Designing a minibinder against a bacterial replication protein

The target, a bacterial replication protein or possibly one domain of it: MNALLMAMCFYYDPLSNKVLRSLREIALECGLATKSLSGEVSITRAIRALESLEKDFEFVACSSDCYSTAEIFFTPKLFEFLGVFPLSLSEARLKCLAAKNSGRESAADII

The starting binder, 64 residues long: HLPPPTEAELTQALREFEAAKEALWSGDLRDKPGIVARLRRLARRHPGAMGRIINKLIRLIEAQ

Co-folded model of the target and the binder:
Amino acid sequence: MNALLMAMCFYYDPLSNKVLRSLREIALECGLATKSLSGEVSITRAIRALESLEKDFEFVACSSDCYSTAEIFFTPKLFEFLGVFPLSLSEARLKCLAAKNSGRESAADII
Amino acid sequence: HLPPPTEAELTQALREFEAAKEALWSGDLRDKPGIVARLRRLARRHPGAMGRIINKLIRLIEAQ
């Protein structure tokens, strides 16, 4: 759960207010995915963790119950838990806009 | 062999990670060596997936 939440924080984009990677992509990065020799991927552990973050903790809101592809949004409850103030969010949005104007990418766009 | 982190240690790790992201977002990297040093200690305390994610943030901050 904590690795998943930290990865979502890494990929969070203040401009869109959503995580810029699918749960499937994050699960592969976090080692919560099982790959077969055929390339099939199972992310059941990540789905259970994300569902708990949405339903039990209310830290995220998902665009659908197909968690593997859902868009993931952060809630005010998560920001309060992390100590992120609304003014800090406003500053982050302005910085991301300035970065796009200069051609610099946000943290979520790193390759 | 590290002992398992407590819930409080994990919560603090998330808060330290977010604080470093906020510094990056705001462009306030006047203390970049300090931020990186704290993140490196955090990555050593939390090996595995969390450590890999923390190292990604370190690389991003160092590229600034």

The site is mostly helical. It includes the target's N2, M6, C9 and F10 near its amino terminus, E29 and C30, and a patch formed by F81, L82 and V84. The binder meets it with helices 1 and 3. Nothing here is measured in a lab: the structures are predicted, and each effect is judged by a computed interface score. Each design is compared with the reference, the best so far, which is initially the starting binder. Changes always refer to binder residues.

Design 1 combines I54M and L57F in helix 3, where I54 rests on target M6 and L57 on target F10. Predicted affinity is far lower, and the pair is dropped. The binder cannot be placed reliably, so no new contacts can be read. Longer or bulkier side chains may fit poorly here.

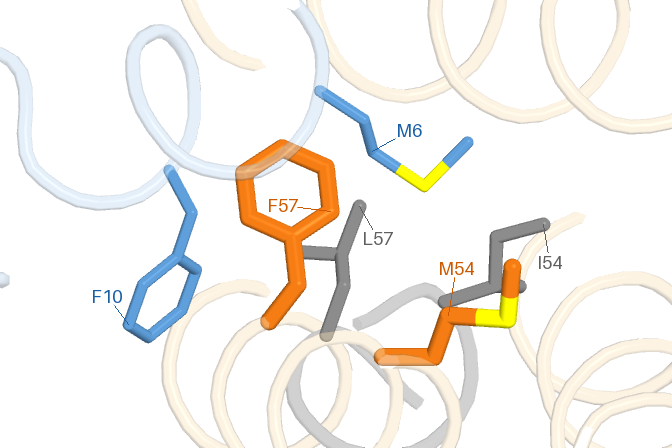
I54M and L57F near target M6 and F10, with old side chains gray, new ones orange and target residues blue. In every panel, a dashed line is a polar contact in that particular model; some don't hold up in repeat predictions, and the text doesn't count them.

Design 2 makes one change, E18M, replacing a helix 1 glutamate that lies against target L82 and V84. This is predicted to boost binding greatly and becomes the reference. Methionine packs against target C9 and L82, while binder K56 gains a hydrogen bond to target Y11. A flexible, nonpolar side chain probably suits this greasy patch better than a charge that must shed water to enter.

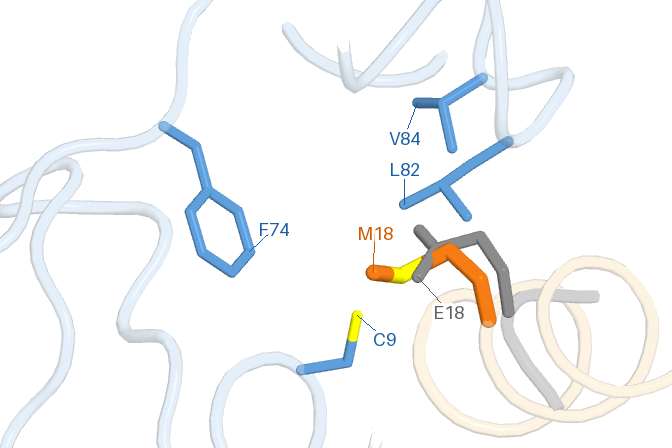
E18M with target C9, F74, L82 and V84.

Design 3 pairs I54W with L60Y in helix 3. I54 touches target M6, and L60 touches target F10 and I111. It is far inferior by the score and is discarded. Tryptophan still meets M6, but tyrosine keeps only I111. Crowding at position 54 would fit design 1 too, although neither design isolates it.

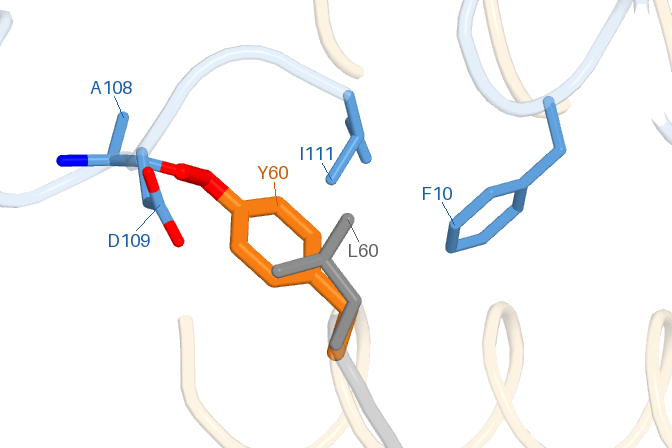
L60Y with target F10, A108, D109 and I111.

Design 4 introduces S26V and M50W. S26, in helix 1, grazes target K95, while M50, in helix 3, covers target N2, A3 and M6. The pair is predicted to destabilize the complex severely, so the reference stays. Valine reaches target E91 and A92, and tryptophan keeps methionine's partners, so the contacts do not explain the loss.

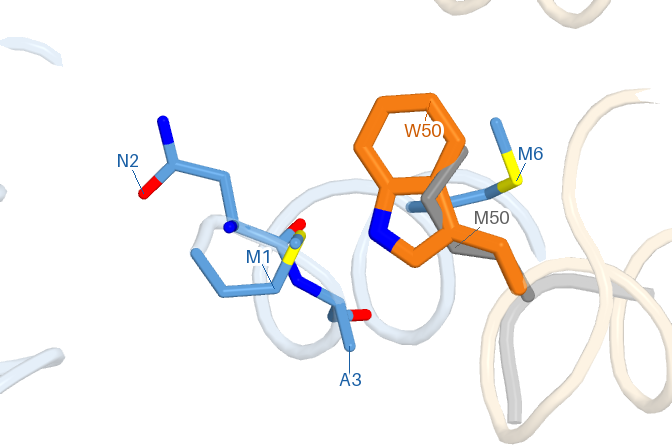
M50W with target M1, N2, A3 and M6.

Design 5 brings L10K to helix 1 and I53T to helix 3. L10 sits against target N2, and I53 against target M6 and A7. Predicted affinity is higher, and both changes are carried forward. Lysine stays on N2, threonine contacts target M6 and F10, and binder E7 gains a hydrogen bond to N2. Polar surroundings may suit that asparagine, or the smaller threonine may let helix 3 settle better.

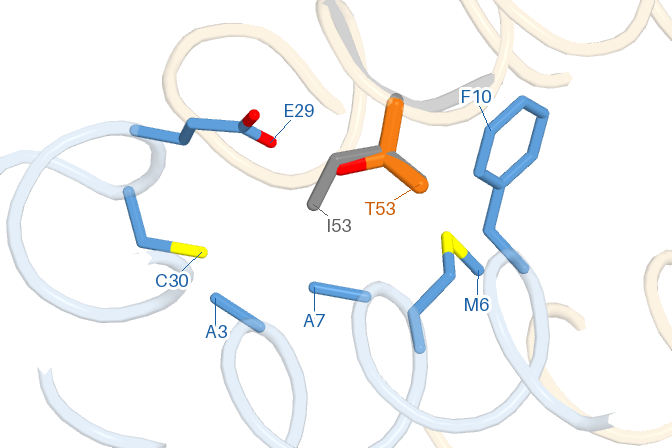
I53T with target A3, M6, A7, F10, E29 and C30.

Design 6 applies M18E, restoring glutamate where methionine now contacts target C9, L82 and V84. The reversal is predicted to diminish binding sharply, and methionine stays. No dependable binding pose emerges. This mirrors design 2 and supports the inference that the patch disfavors a negative charge.

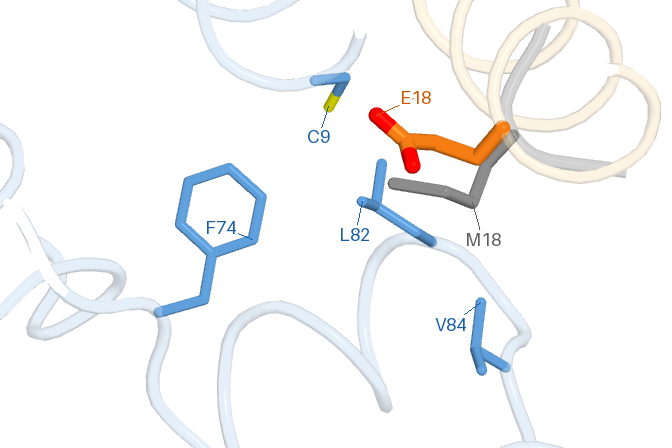
M18E, laid onto the reference pose, with target C9, F74, L82 and V84.

Design 7 combines F17L and L57I. F17, in helix 1, spans target M6, C9 and F10, and L57 also leans on target F10. By the score it is greatly inferior, and it is set aside. Isoleucine keeps its partner, but leucine at 17 no longer reaches F10. Losing the contact between two aromatic rings is a plausible cause, though altered branching at 57 could contribute.

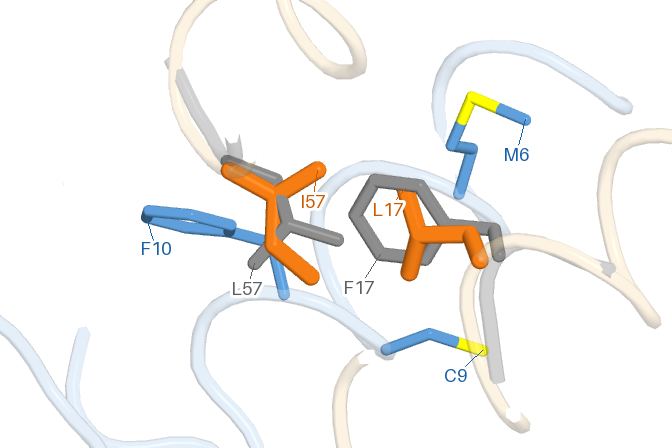
F17L and L57I with target M6, C9 and F10.

Design 8 carries L60I alone, at a leucine now touching target F10, A107 and I110. Predicted affinity is about the same, so leucine remains. Isoleucine retains only F10, suggesting that the contacts with the target's tail add little.

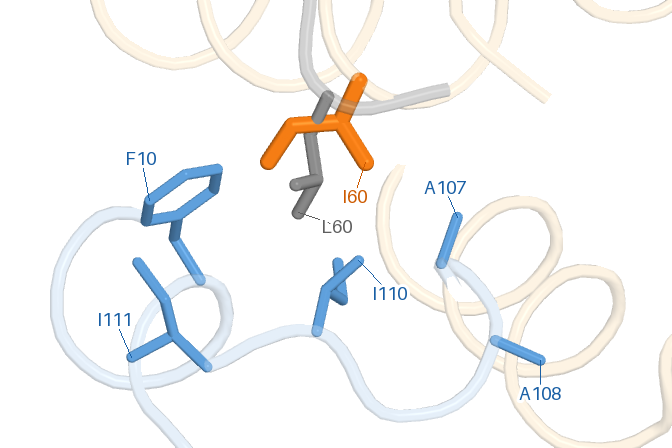
L60I with target F10, A107, A108, I110 and I111.

Design 9 makes R52N in helix 3, where the arginine only brushes target E29, C30 and G31. The score hardly moves, and the reference stands. Asparagine finds no lasting partner, so this arginine probably contributes little despite the nearby negative charge.

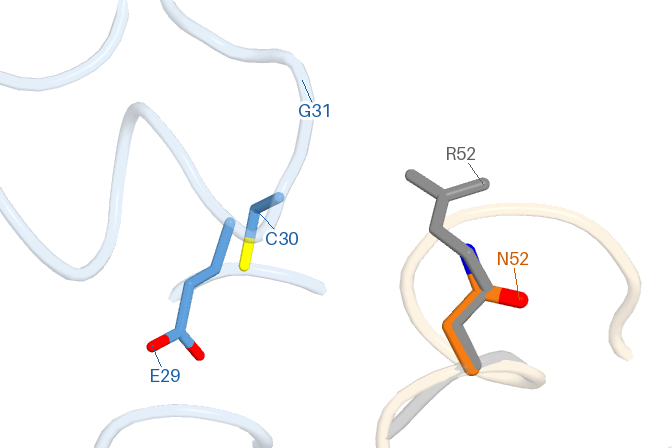
R52N with target E29, C30 and G31.

Design 10 joins A13V and L24M in helix 1. A13 skims target M6, and L24 rests on target A107. Predicted affinity is lower, and neither change is kept. Valine still only skims M6, and methionine has no stable contact. Binder R52 gains a hydrogen bond to the backbone of target E29, but binder E7 loses its bond to target N2. Either lost interaction might account for the decline.

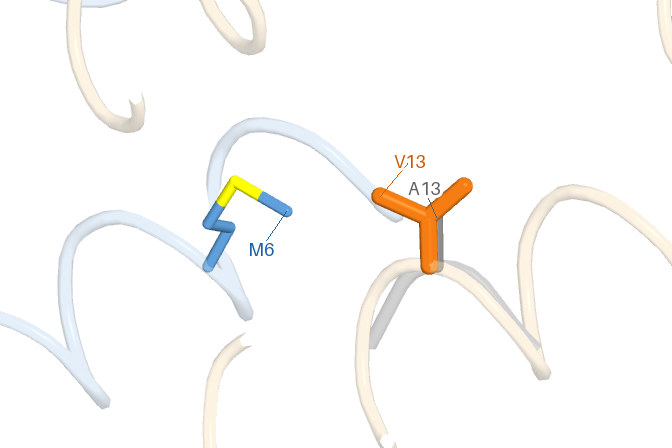
A13V with target M6.

Design 11 places A13L and R15T in helix 1. A13 lies at the edge of target M6, while R15 hydrogen-bonds to the backbone of target F81 and packs against target L82. The pair is predicted to diminish binding greatly and is dropped. Leucine now packs on M6, but the short threonine scarcely reaches F81 or L82. Losing arginine's bond may be costly. Binder E7 again releases target N2, hinting that enlarging position 13 also disturbs its surroundings.

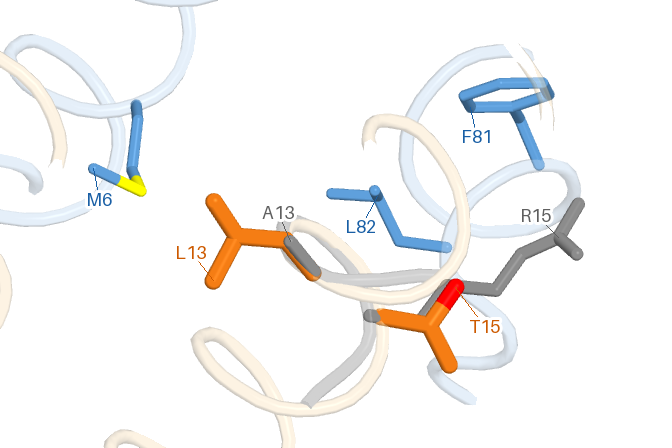
R15T and A13L with target M6, F81 and L82.

Design 12 introduces L14N and E22V in helix 1. L14 contacts target N2, L5 and M6, and E22 contacts target V84. The pair is predicted to stabilize the complex and becomes the reference. Asparagine still packs against L5 and M6, and adds hydrogen bonds to the N2 side chain and the backbone of N2 and M6. Valine stays on V84, while binder M18 loses that contact and binder W25 loses target C96. Both the well-placed amide and the removal of a charge beside V84 could help, and their shares cannot be separated.

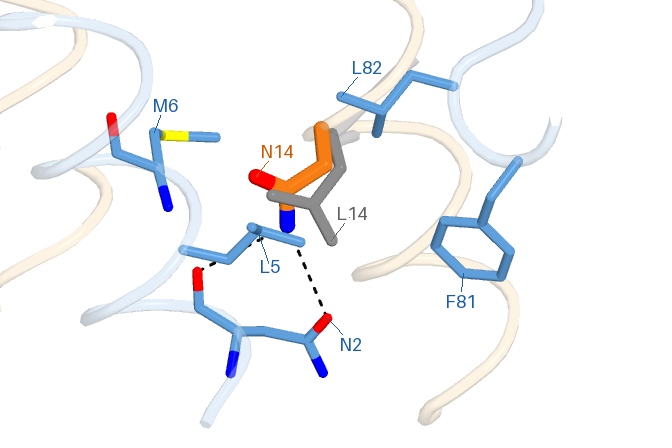
L14N with target N2, L5, M6, F81 and L82.

Design 13 makes the single change K21G in helix 1. The lysine packs against target F10 and hydrogen-bonds to its backbone. This design is inferior by the score, so lysine stays. Glycine supplies neither interaction, and new contacts from binder M18 to target V84 and binder L60 to target I110 evidently do not compensate. Glycine may also loosen the helix.

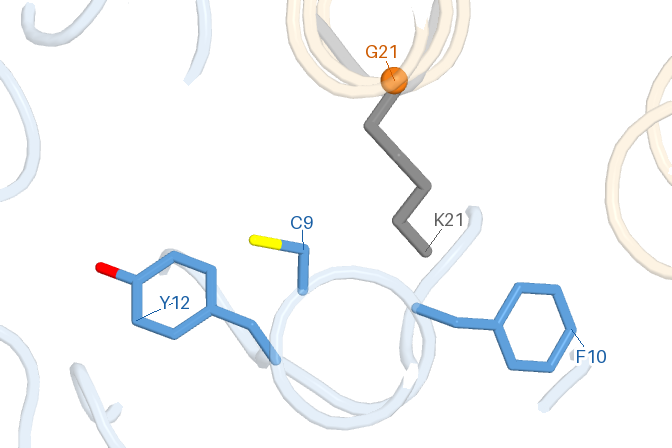
K21G with target C9, F10 and Y12.

Design 14 combines R15L and F17I. R15 engages target F81 and L82, and F17 covers target M6, C9 and F10. Predicted affinity is much lower, and the reference holds. The modelled placement is too uncertain to show contacts. Leucine's side chain cannot donate a hydrogen bond and isoleucine has no ring, so either loss could matter.

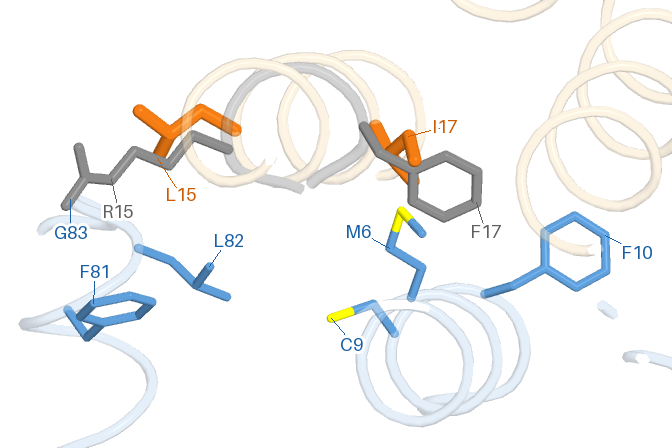
F17I and R15L with target M6, C9, F10, F81, L82 and G83.

Design 15 pairs T11S with F17W in helix 1. T11 sits on target F81, and F17 on target M6, C9 and F10. These changes are predicted to destabilize the complex strongly and are discarded. Serine, lacking threonine's methyl group, only grazes target N2 and F81, and binder N14 loses target L5. Tryptophan keeps phenylalanine's partners, but its larger ring may shift the helix.

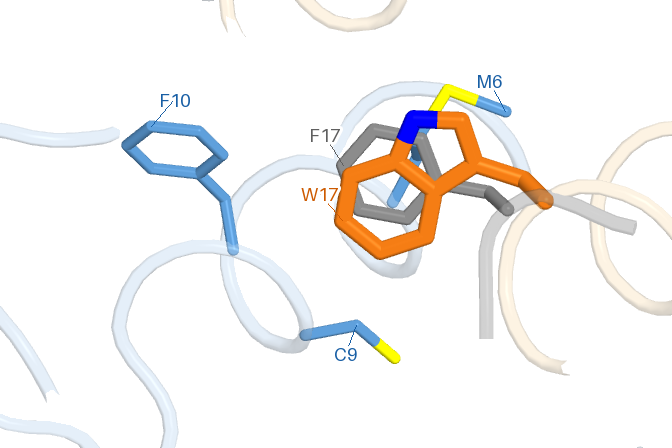
F17W with target M6, C9 and F10.

Design 16 makes F17Y and M50A. F17 lies across target M6, C9 and F10, and M50 across target N2, A3 and M6. It is far inferior by the score, leaving the reference unchanged. Tyrosine preserves the ring's contacts, but alanine hardly reaches methionine's partners. Binder E7 loses its bond to target N2, and binder N14 loses its backbone bonds to target N2 and M6. M50 may brace this network, though tyrosine's hydroxyl could also disrupt the fit.

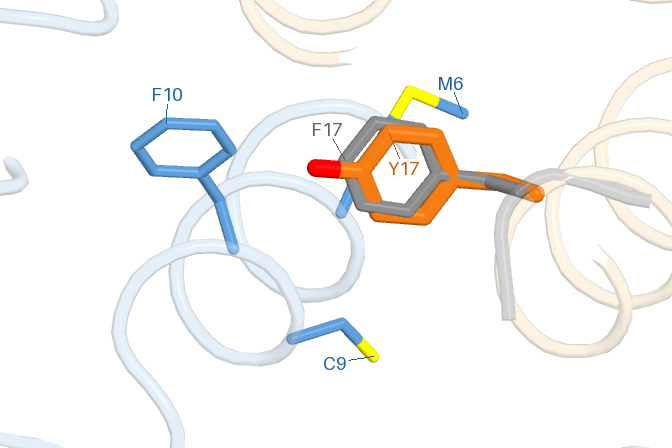
F17Y with target M6, C9 and F10.

The best overall is design 12, carrying L10K, L14N, E18M, E22V and I53T. Its interface is confidently modelled, and its predicted affinity is far higher than the starting binder's.

Its sequence: HLPPPTEAEKTQANREFMAAKVALWSGDLRDKPGIVARLRRLARRHPGAMGRTINKLIRLIEAQ

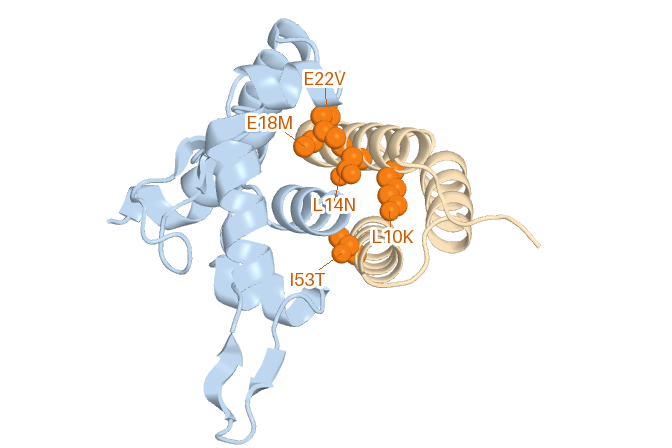
The whole final complex, with the target pale blue, the binder pale orange and side chains that differ from the start as orange spheres.

The predictions favor a closely fitted nonpolar center over target M6, C9 and F10, built from binder F17, M50, I54 and L57. Every design altering one of these fares much worse, although each carries two changes, so individual blame is uncertain. The clearest preference is for methionine over glutamate at binder position 18, facing target C9 and L82. Valine at 22, beside target V84, and the small threonine at 53 are favored as parts of pairs.

Around that center, the predictions favor polar side chains that reach specific partners: binder K21 to the backbone of target F10 and, less certainly, binder R15 to the backbone of target F81 and binder E7, K10 and N14 around target N2. Binder positions 52 and 60 tolerate asparagine and isoleucine, respectively. The predictions argue against a negative charge at 18, glycine at 21, extra bulk at 13, and reshaping the central side chains, even when the replacement touches the same target residues.